Biochemist: How does a small protein hold a surface that mixes greasy side chains with charges of both signs? It has to cover the former without stranding the latter away from water. That is the problem on this BrnT family toxin from Oligoflexus.

The target sequence: MQFSWDDSKNKANQEKHGLSFEDVIPVFSDEWSIVRPDPDHTEERWVILGTARYLVVVVAVYSYRDDIIRIISARKATAKERRSYEEK

The starting minibinder, 89 residues long: MVELEKIKDPNERNIAILKILLEIAEETEGKDSLTYKALMRQLEIAKKNGKEAVRATRRFNLNAVKYFMTEYPGVEPDLLAYIEAILKQ

A model of the two together, with the target as the first chain:
Amino acid sequence: MQFSWDDSKNKANQEKHGLSFEDVIPVFSDEWSIVRPDPDHTEERWVILGTARYLVVVVAVYSYRDDIIRIISARKATAKERRSYEEK
Amino acid sequence: MVELEKIKDPNERNIAILKILLEIAEETEGKDSLTYKALMRQLEIAKKNGKEAVRATRRFNLNAVKYFMTEYPGVEPDLLAYIEAILKQ
């Protein structure tokens, strides 16, 4: 499984959320992650809620094609989203 | 080694495990780290919600054990393996 992203979006994400896309990678190995489709895009995009590096629960938007996961954006989960993940 | 099997209440056992994981996080990353803060948050949830937090805290603890075994393979490996076995039974 390989990962890619736009470097400028990664930098913007770090500035805005304190979260790099590298930190998000463990979410994709989280067996308790919650995945749903992200509507309103012509490209298939997905939203994943799971545990990232440093045990931080995050929400990430990604696309998946040809065994490559492209991370588009990520942020820390809200308290409500963490509760949803924890109750699963 | 800590005798986690003697703690019969699942929530109290999870809390004991969280306290051990907090010590490991302090040693590896420090009390100001995101990891330590995440463990403290889960400890507060387990204390506040009691038996309703048992499943979530067990899952959190399993994720934390996996994290430390991956990121710090030389740090307390026998203790972490023991905790993992307790959590999976």
């Amino acid at each position: 499984m390989q990962f890619s992203w736009d470097d400028s979006k990664n930098k913007a994400n770090q500035e805005k959320h304190g979260l790099s896309f590298e930190d998000v990678i463990p979410v994709f190995s989280d067996e308790w992650s919650i995945v749903r489709p992200d509507p309103d895009h012509t490209e298939e995009r997905w939203v994943i809620l799971g545990t990232a590096r440093y045990l931080v629960v995050v929400v990430a938007v990604y696309s998946y094609r040809d065994d490559i996961i492209r991370i588009i954006s990520a942020r820390k989960a809200t308290a409500k989203e963490r509760r949803s993940y924890e109750e699963k | 080694m800590v005798e986690l099997e003697k703690i019969k209440d699942p929530n109290e056992r999870n809390i004991a495990i969280l306290k051990i994981l907090l010590e490991i996080a302090e040693e590896t990353e420090g009390k100001d780290s995101l990891t330590y803060k995440a463990l403290m948050r889960q400890l507060e949830i387990a204390k506040k919600n009691g038996k309703e937090a048992v499943r979530a805290t067990r899952r959190f603890n399993l994720n934390a054990v996996k994290y430390f075994m991956t990121e710090y393979p030389g740090v307390e490996p026998d203790l972490l393996a023991y905790i993992e076995a307790i959590l999976k039974q």

Structural biologist: The binder's second and third helices lie across target strand residues T51, R53, L55 and V56, loop residues including W32, Y54 and K88, and a helix bearing R82, Y85 and E86. Every structure and binding outcome here is a computer prediction, not a measurement. Each candidate is compared with the parent sequence, the best design so far.

Biochemist: Take A to R at position 56, where the binder's alanine rests against target E86. What is the net effect?

Structural biologist: No net effect on predicted binding, so the parent sequence stays. The arginine forms salt bridges with target E86 and E87, but binder R41 loses its own bridge to E86. The gain and loss may cancel.

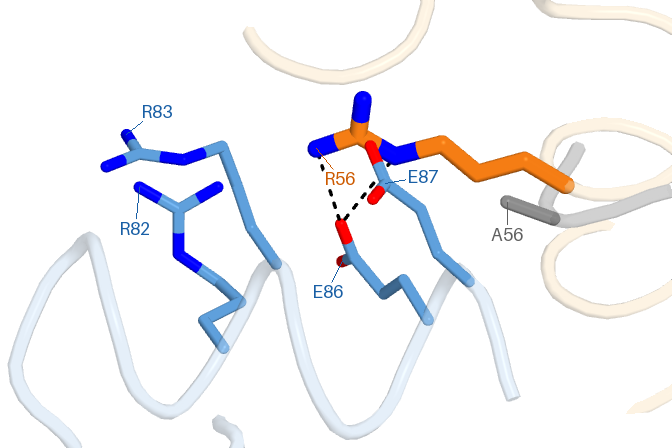
A to R at position 56 near target R82, R83, E86 and E87, with the old side chain gray, the new one orange and target residues blue. Dashes in these pictures mark polar contacts in a single prediction; the discussion ignores those that don't recur across predictions.

Biochemist: Binder R59 lies against target W32 and hydrogen bonds to the backbone of target K88. Is R to E at position 59 an upgrade or a downgrade?

Structural biologist: A large predicted downgrade, with no reliable placement of the binder. Glutamate cannot donate that hydrogen bond, and it probably brings negative charge too near target E86.

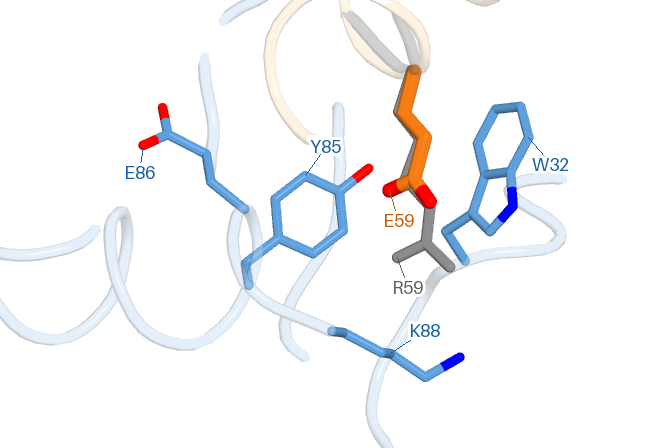
R to E at position 59, overlaid on the parent's pose, with target W32, Y85, E86 and K88.

Biochemist: What's the likely effect of M to Q at position 1? That methionine has no lasting contact with the target.

Structural biologist: Likely no real change. Glutamine makes none either, as one might expect so far from the interface.

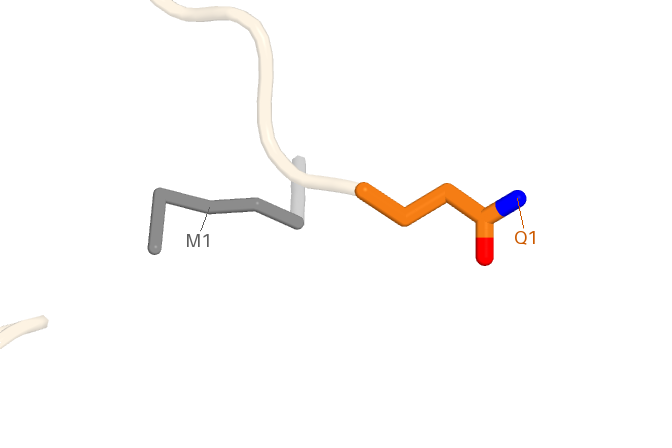
M to Q at position 1, with no target residue close enough to draw.

Biochemist: In helix 2, binder L34 sits against target Y54 and V56. What is the net result of L to F at position 34?

Structural biologist: A net loss in predicted binding. Phenylalanine only grazes Y54 and loses V56. Leucine's branched shape seems to fit here better than a flat ring.

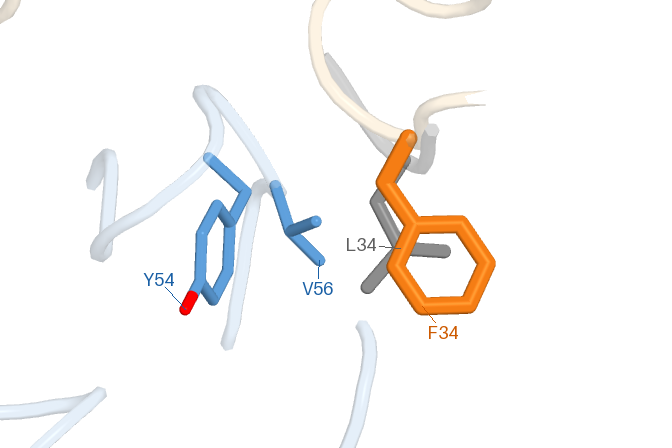
L to F at position 34, with target Y54 and V56.

Biochemist: Back to the alanine beside target E86. Is A to E at position 56 a step up or down?

Structural biologist: A long step down in the prediction, leaving no trustworthy binding arrangement. Placing a carboxylate against target E86 presumably causes repulsion that arginine avoids.

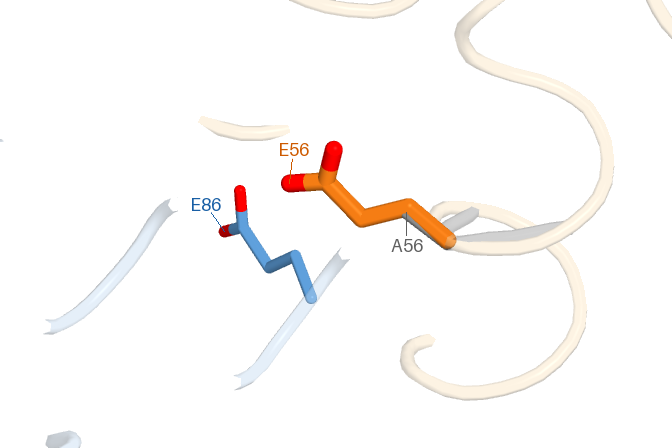
A to E at position 56, overlaid on the parent's pose, with target E86.

Biochemist: Binder A64 touches target L55. What should we expect from A to L at position 64?

Structural biologist: Likely a large loss in binding, and no convincing complex emerges. Binder T35, A38, L39, F60 and Y67 already surround L55, so there is probably no room for the extra carbons.

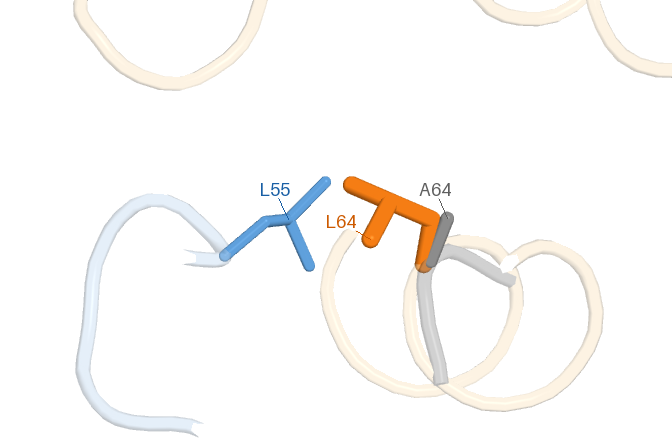
A to L at position 64, overlaid on the parent's pose, with target L55.

Biochemist: Binder R41 pairs with target E86 but also lies against the positive R82. What is the net effect of R to E at position 41?

Structural biologist: None to speak of in the prediction, and the parent sequence stands. Glutamate pairs with R82 instead, while binder Q42 gains a hydrogen bond to R82 and binder R59 one to the E86 backbone. Apparently either charge can find a partner here.

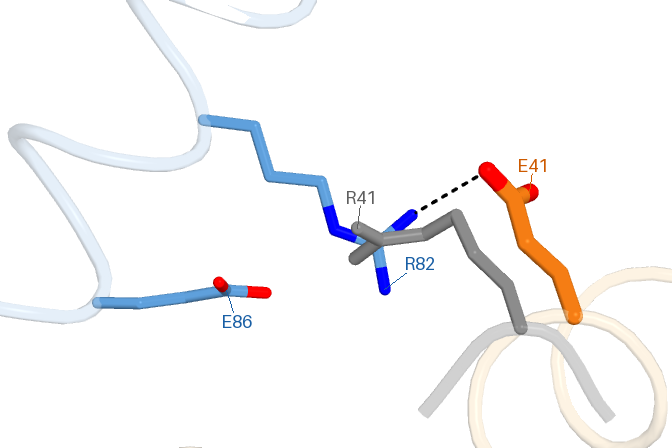
R to E at position 41, with target R82 and E86.

Biochemist: Binder R55 hydrogen bonds to the backbone of target K88. Is R to M at position 55 an upgrade or a downgrade?

Structural biologist: A predicted downgrade. Methionine keeps no steady hold on the target. It has much of arginine's length but no hydrogen bond donor, which may explain the loss.

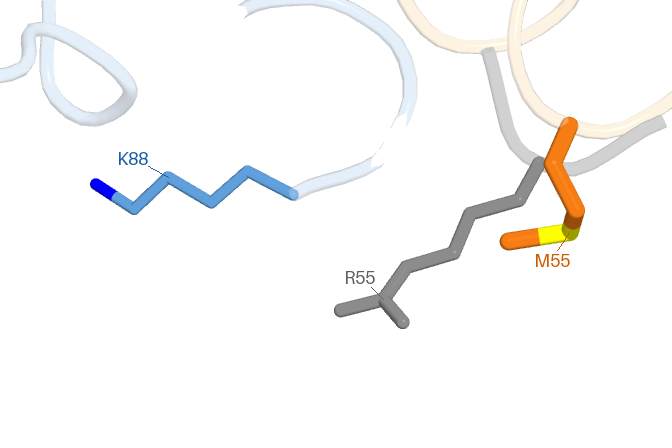
R to M at position 55, with target K88.

Biochemist: What's the likely effect of T to F at position 35, where the binder's threonine meets target L55?

Structural biologist: Likely a large loss, with the binder's position left uncertain. As at position 64, added bulk probably crowds the pocket around L55.

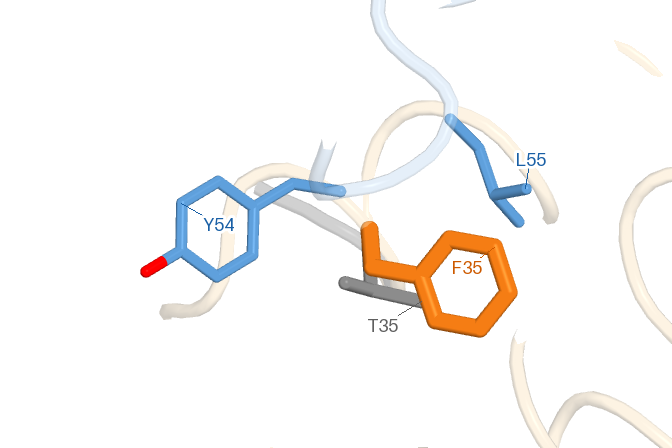
T to F at position 35, overlaid on the parent's pose, with target Y54 and L55.

Biochemist: Return to the arginine contacting target W32 and the K88 backbone. What is the net outcome of R to Y at position 59?

Structural biologist: A large net loss in modelled binding, again without a dependable complex. Tyrosine is neutral, so repulsion cannot explain both replacements. Arginine may be special in lying along the tryptophan while reaching the backbone beyond.

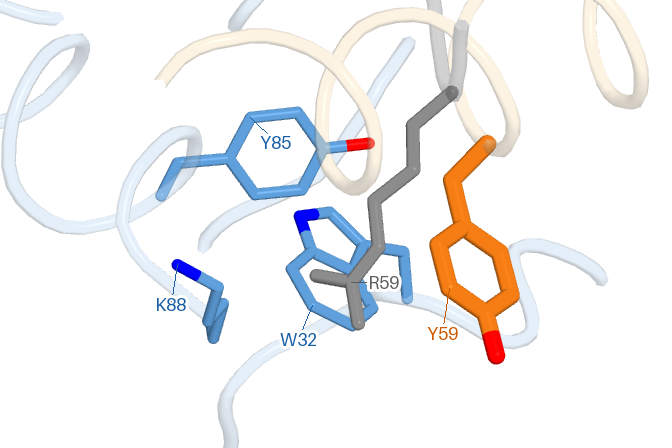
R to Y at position 59, with target W32, Y85 and K88.

Biochemist: Binder E71 forms a salt bridge with target R53. Does E to D at position 71 move us up or down?

Structural biologist: Up, by the prediction, and this candidate becomes the parent sequence. Aspartate keeps the bridge, and binder N63 now nestles against target T51. The shorter side chain may give up less freedom on pairing, or let helix 3 settle closer.

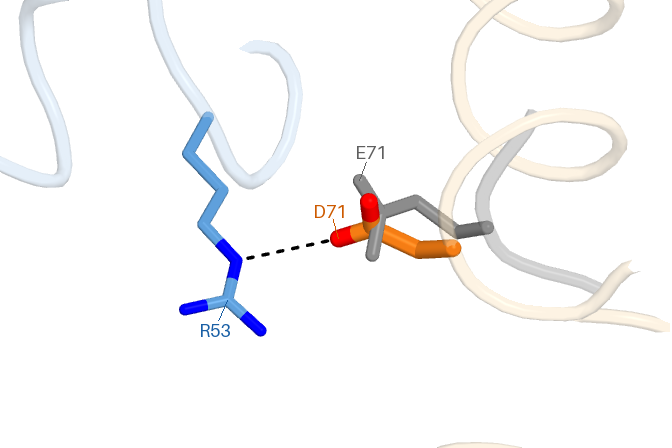
E to D at position 71, with target R53.

Biochemist: What should we expect from A to K at position 56, the alanine against target E86?

Structural biologist: Likely a loss in binding. Lysine touches E86 without forming a salt bridge. Binder R55 gains a hydrogen bond to the target E87 backbone, but binder N63 loses its packing with T51. Positive charge alone seems insufficient, since even arginine, with two bridges, only breaks even.

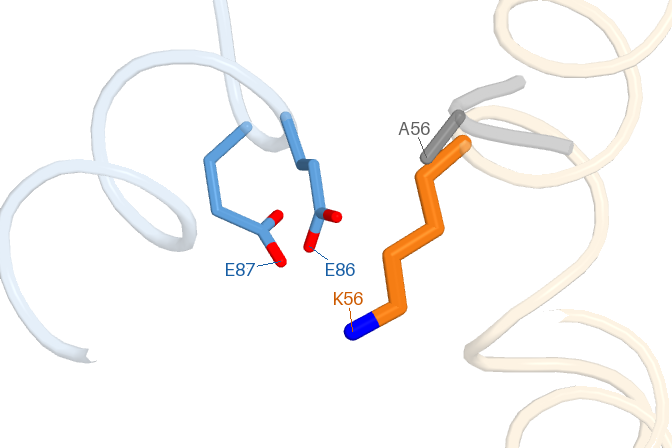
A to K at position 56, with target E86 and E87.

Biochemist: Binder L39 also presses on target L55. What is the net effect of L to F at position 39?

Structural biologist: A large predicted loss, with no well-defined docking. Both residues are hydrophobic, so the ring's size and shape are the likely trouble in this snug pocket.

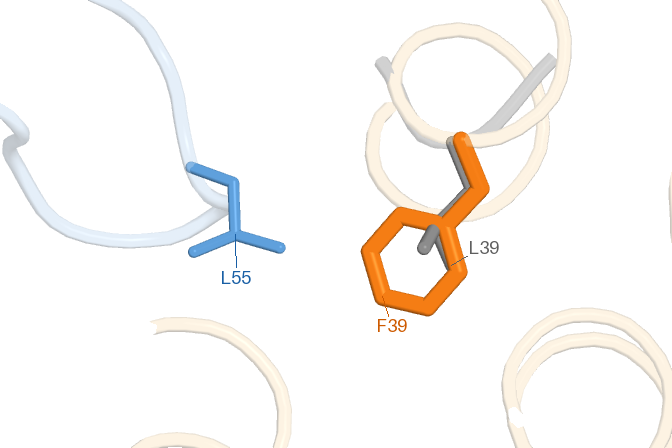
L to F at position 39, with target L55.

Biochemist: The binder's own K88, in helix 4, has no stable target contact. Is K to R at position 88 an upgrade or a downgrade?

Structural biologist: A large predicted upgrade, which joins D71 in the parent sequence. Arginine forms a salt bridge with target E31, and binder R55 adds a hydrogen bond to the target E87 backbone. The longer reach and broad guanidinium group plausibly catch a carboxylate that lysine misses.

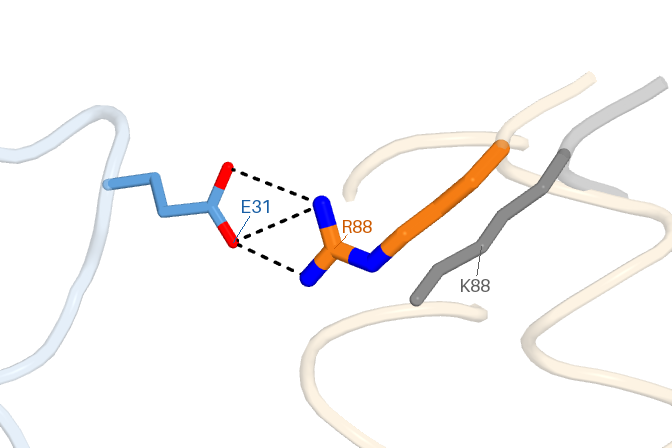
K to R at binder position 88, with target E31.

Biochemist: Binder N63 touches target W32 and T51 and hydrogen bonds to T51 and Y85. What's the likely effect of N to H at position 63?

Structural biologist: Likely a loss. Histidine keeps the packing and the Y85 bond, but swaps the T51 hydrogen bond for one to target D30, while binder A38 loses touch with target L55. The larger ring may nudge the helices out of position.

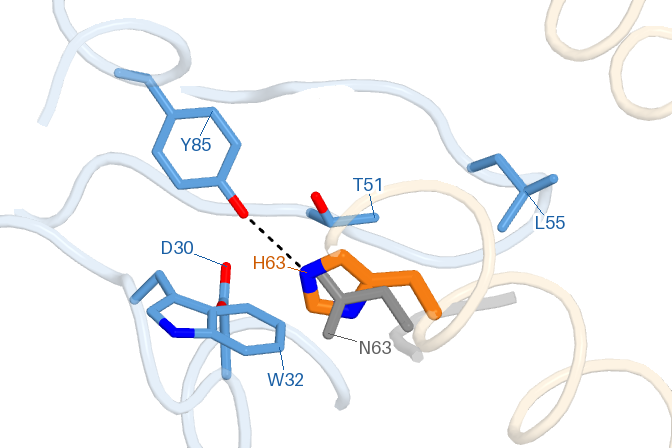
N to H at position 63, with target D30, W32, T51, L55 and Y85.

Biochemist: Binder Y67 spans target R53, Y54 and L55. What is the net result of Y to V at position 67?

Structural biologist: A large net loss in predicted binding. Valine reaches only L55. Binder E29 picks up target Y54, but binder L34, R41 and A56 lose their packing with Y54, R82 and E86, respectively. The broad ring probably helps seat the whole interface.

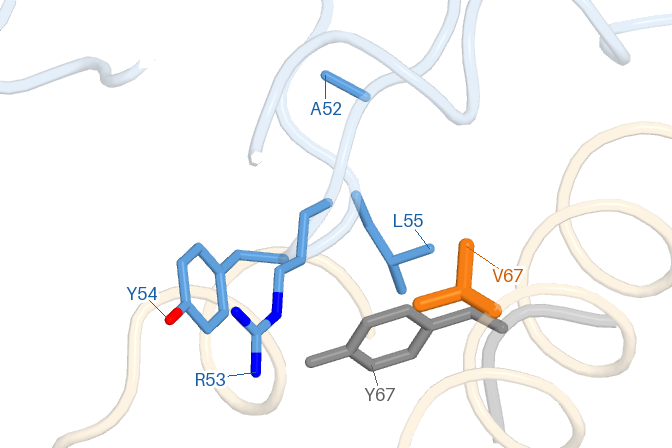
Y to V at position 67, with target A52, R53, Y54 and L55.

Biochemist: Binder Y72 sits in a loop, with no persistent target contact. Is Y to H at position 72 a step up or down?

Structural biologist: A predicted step up, and the mutation is kept. Histidine makes no steady contact either, though neighboring D71 now packs against target R53 as well as pairing with it. The effect may be indirect; the contacts do not settle why.

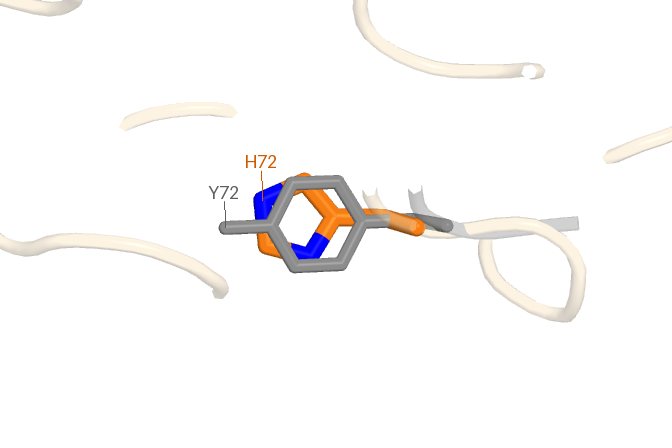
Y to H at position 72, with no target residue close enough to draw.

Biochemist: Which design comes out best overall?

Structural biologist: The one combining E to D at position 71, Y to H at position 72 and K to R at position 88. It is predicted to bind far better than the start, with a confidently modelled interface.

Its sequence: MVELEKIKDPNERNIAILKILLEIAEETEGKDSLTYKALMRQLEIAKKNGKEAVRATRRFNLNAVKYFMTDHPGVEPDLLAYIEAILRQ

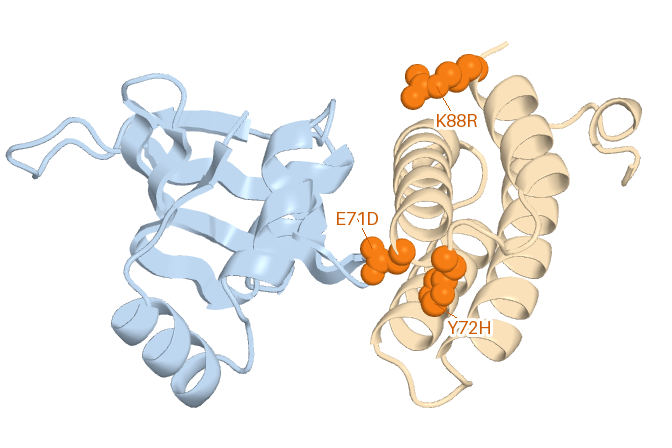
The whole final complex, with the target pale blue, the binder pale orange and side chains that differ from the start as orange spheres.

Biochemist: So what does this target want from a binder?

Structural biologist: The predictions favor a close-fitting pocket for target L55, lined by binder T35, A38, L39, F60 and A64, without added bulk at 35, 39 or 64. Beside it, they favor leucine at 34 against target Y54 and V56, and a broad tyrosine at 67. At 63, a compact asparagine suits target T51 and Y85.

Around that core, they favor arginines at 55 and 59 to hydrogen bond to the target's C-terminal backbone, with R59 also covering W32. Arginine at 88 pairs with target E31, and aspartate at 71 with target R53, perhaps helped by histidine at 72. Position 41 accepts either charge. Position 56 takes alanine or arginine, but lysine fares worse, and glutamate at either 56 or 59 is best avoided.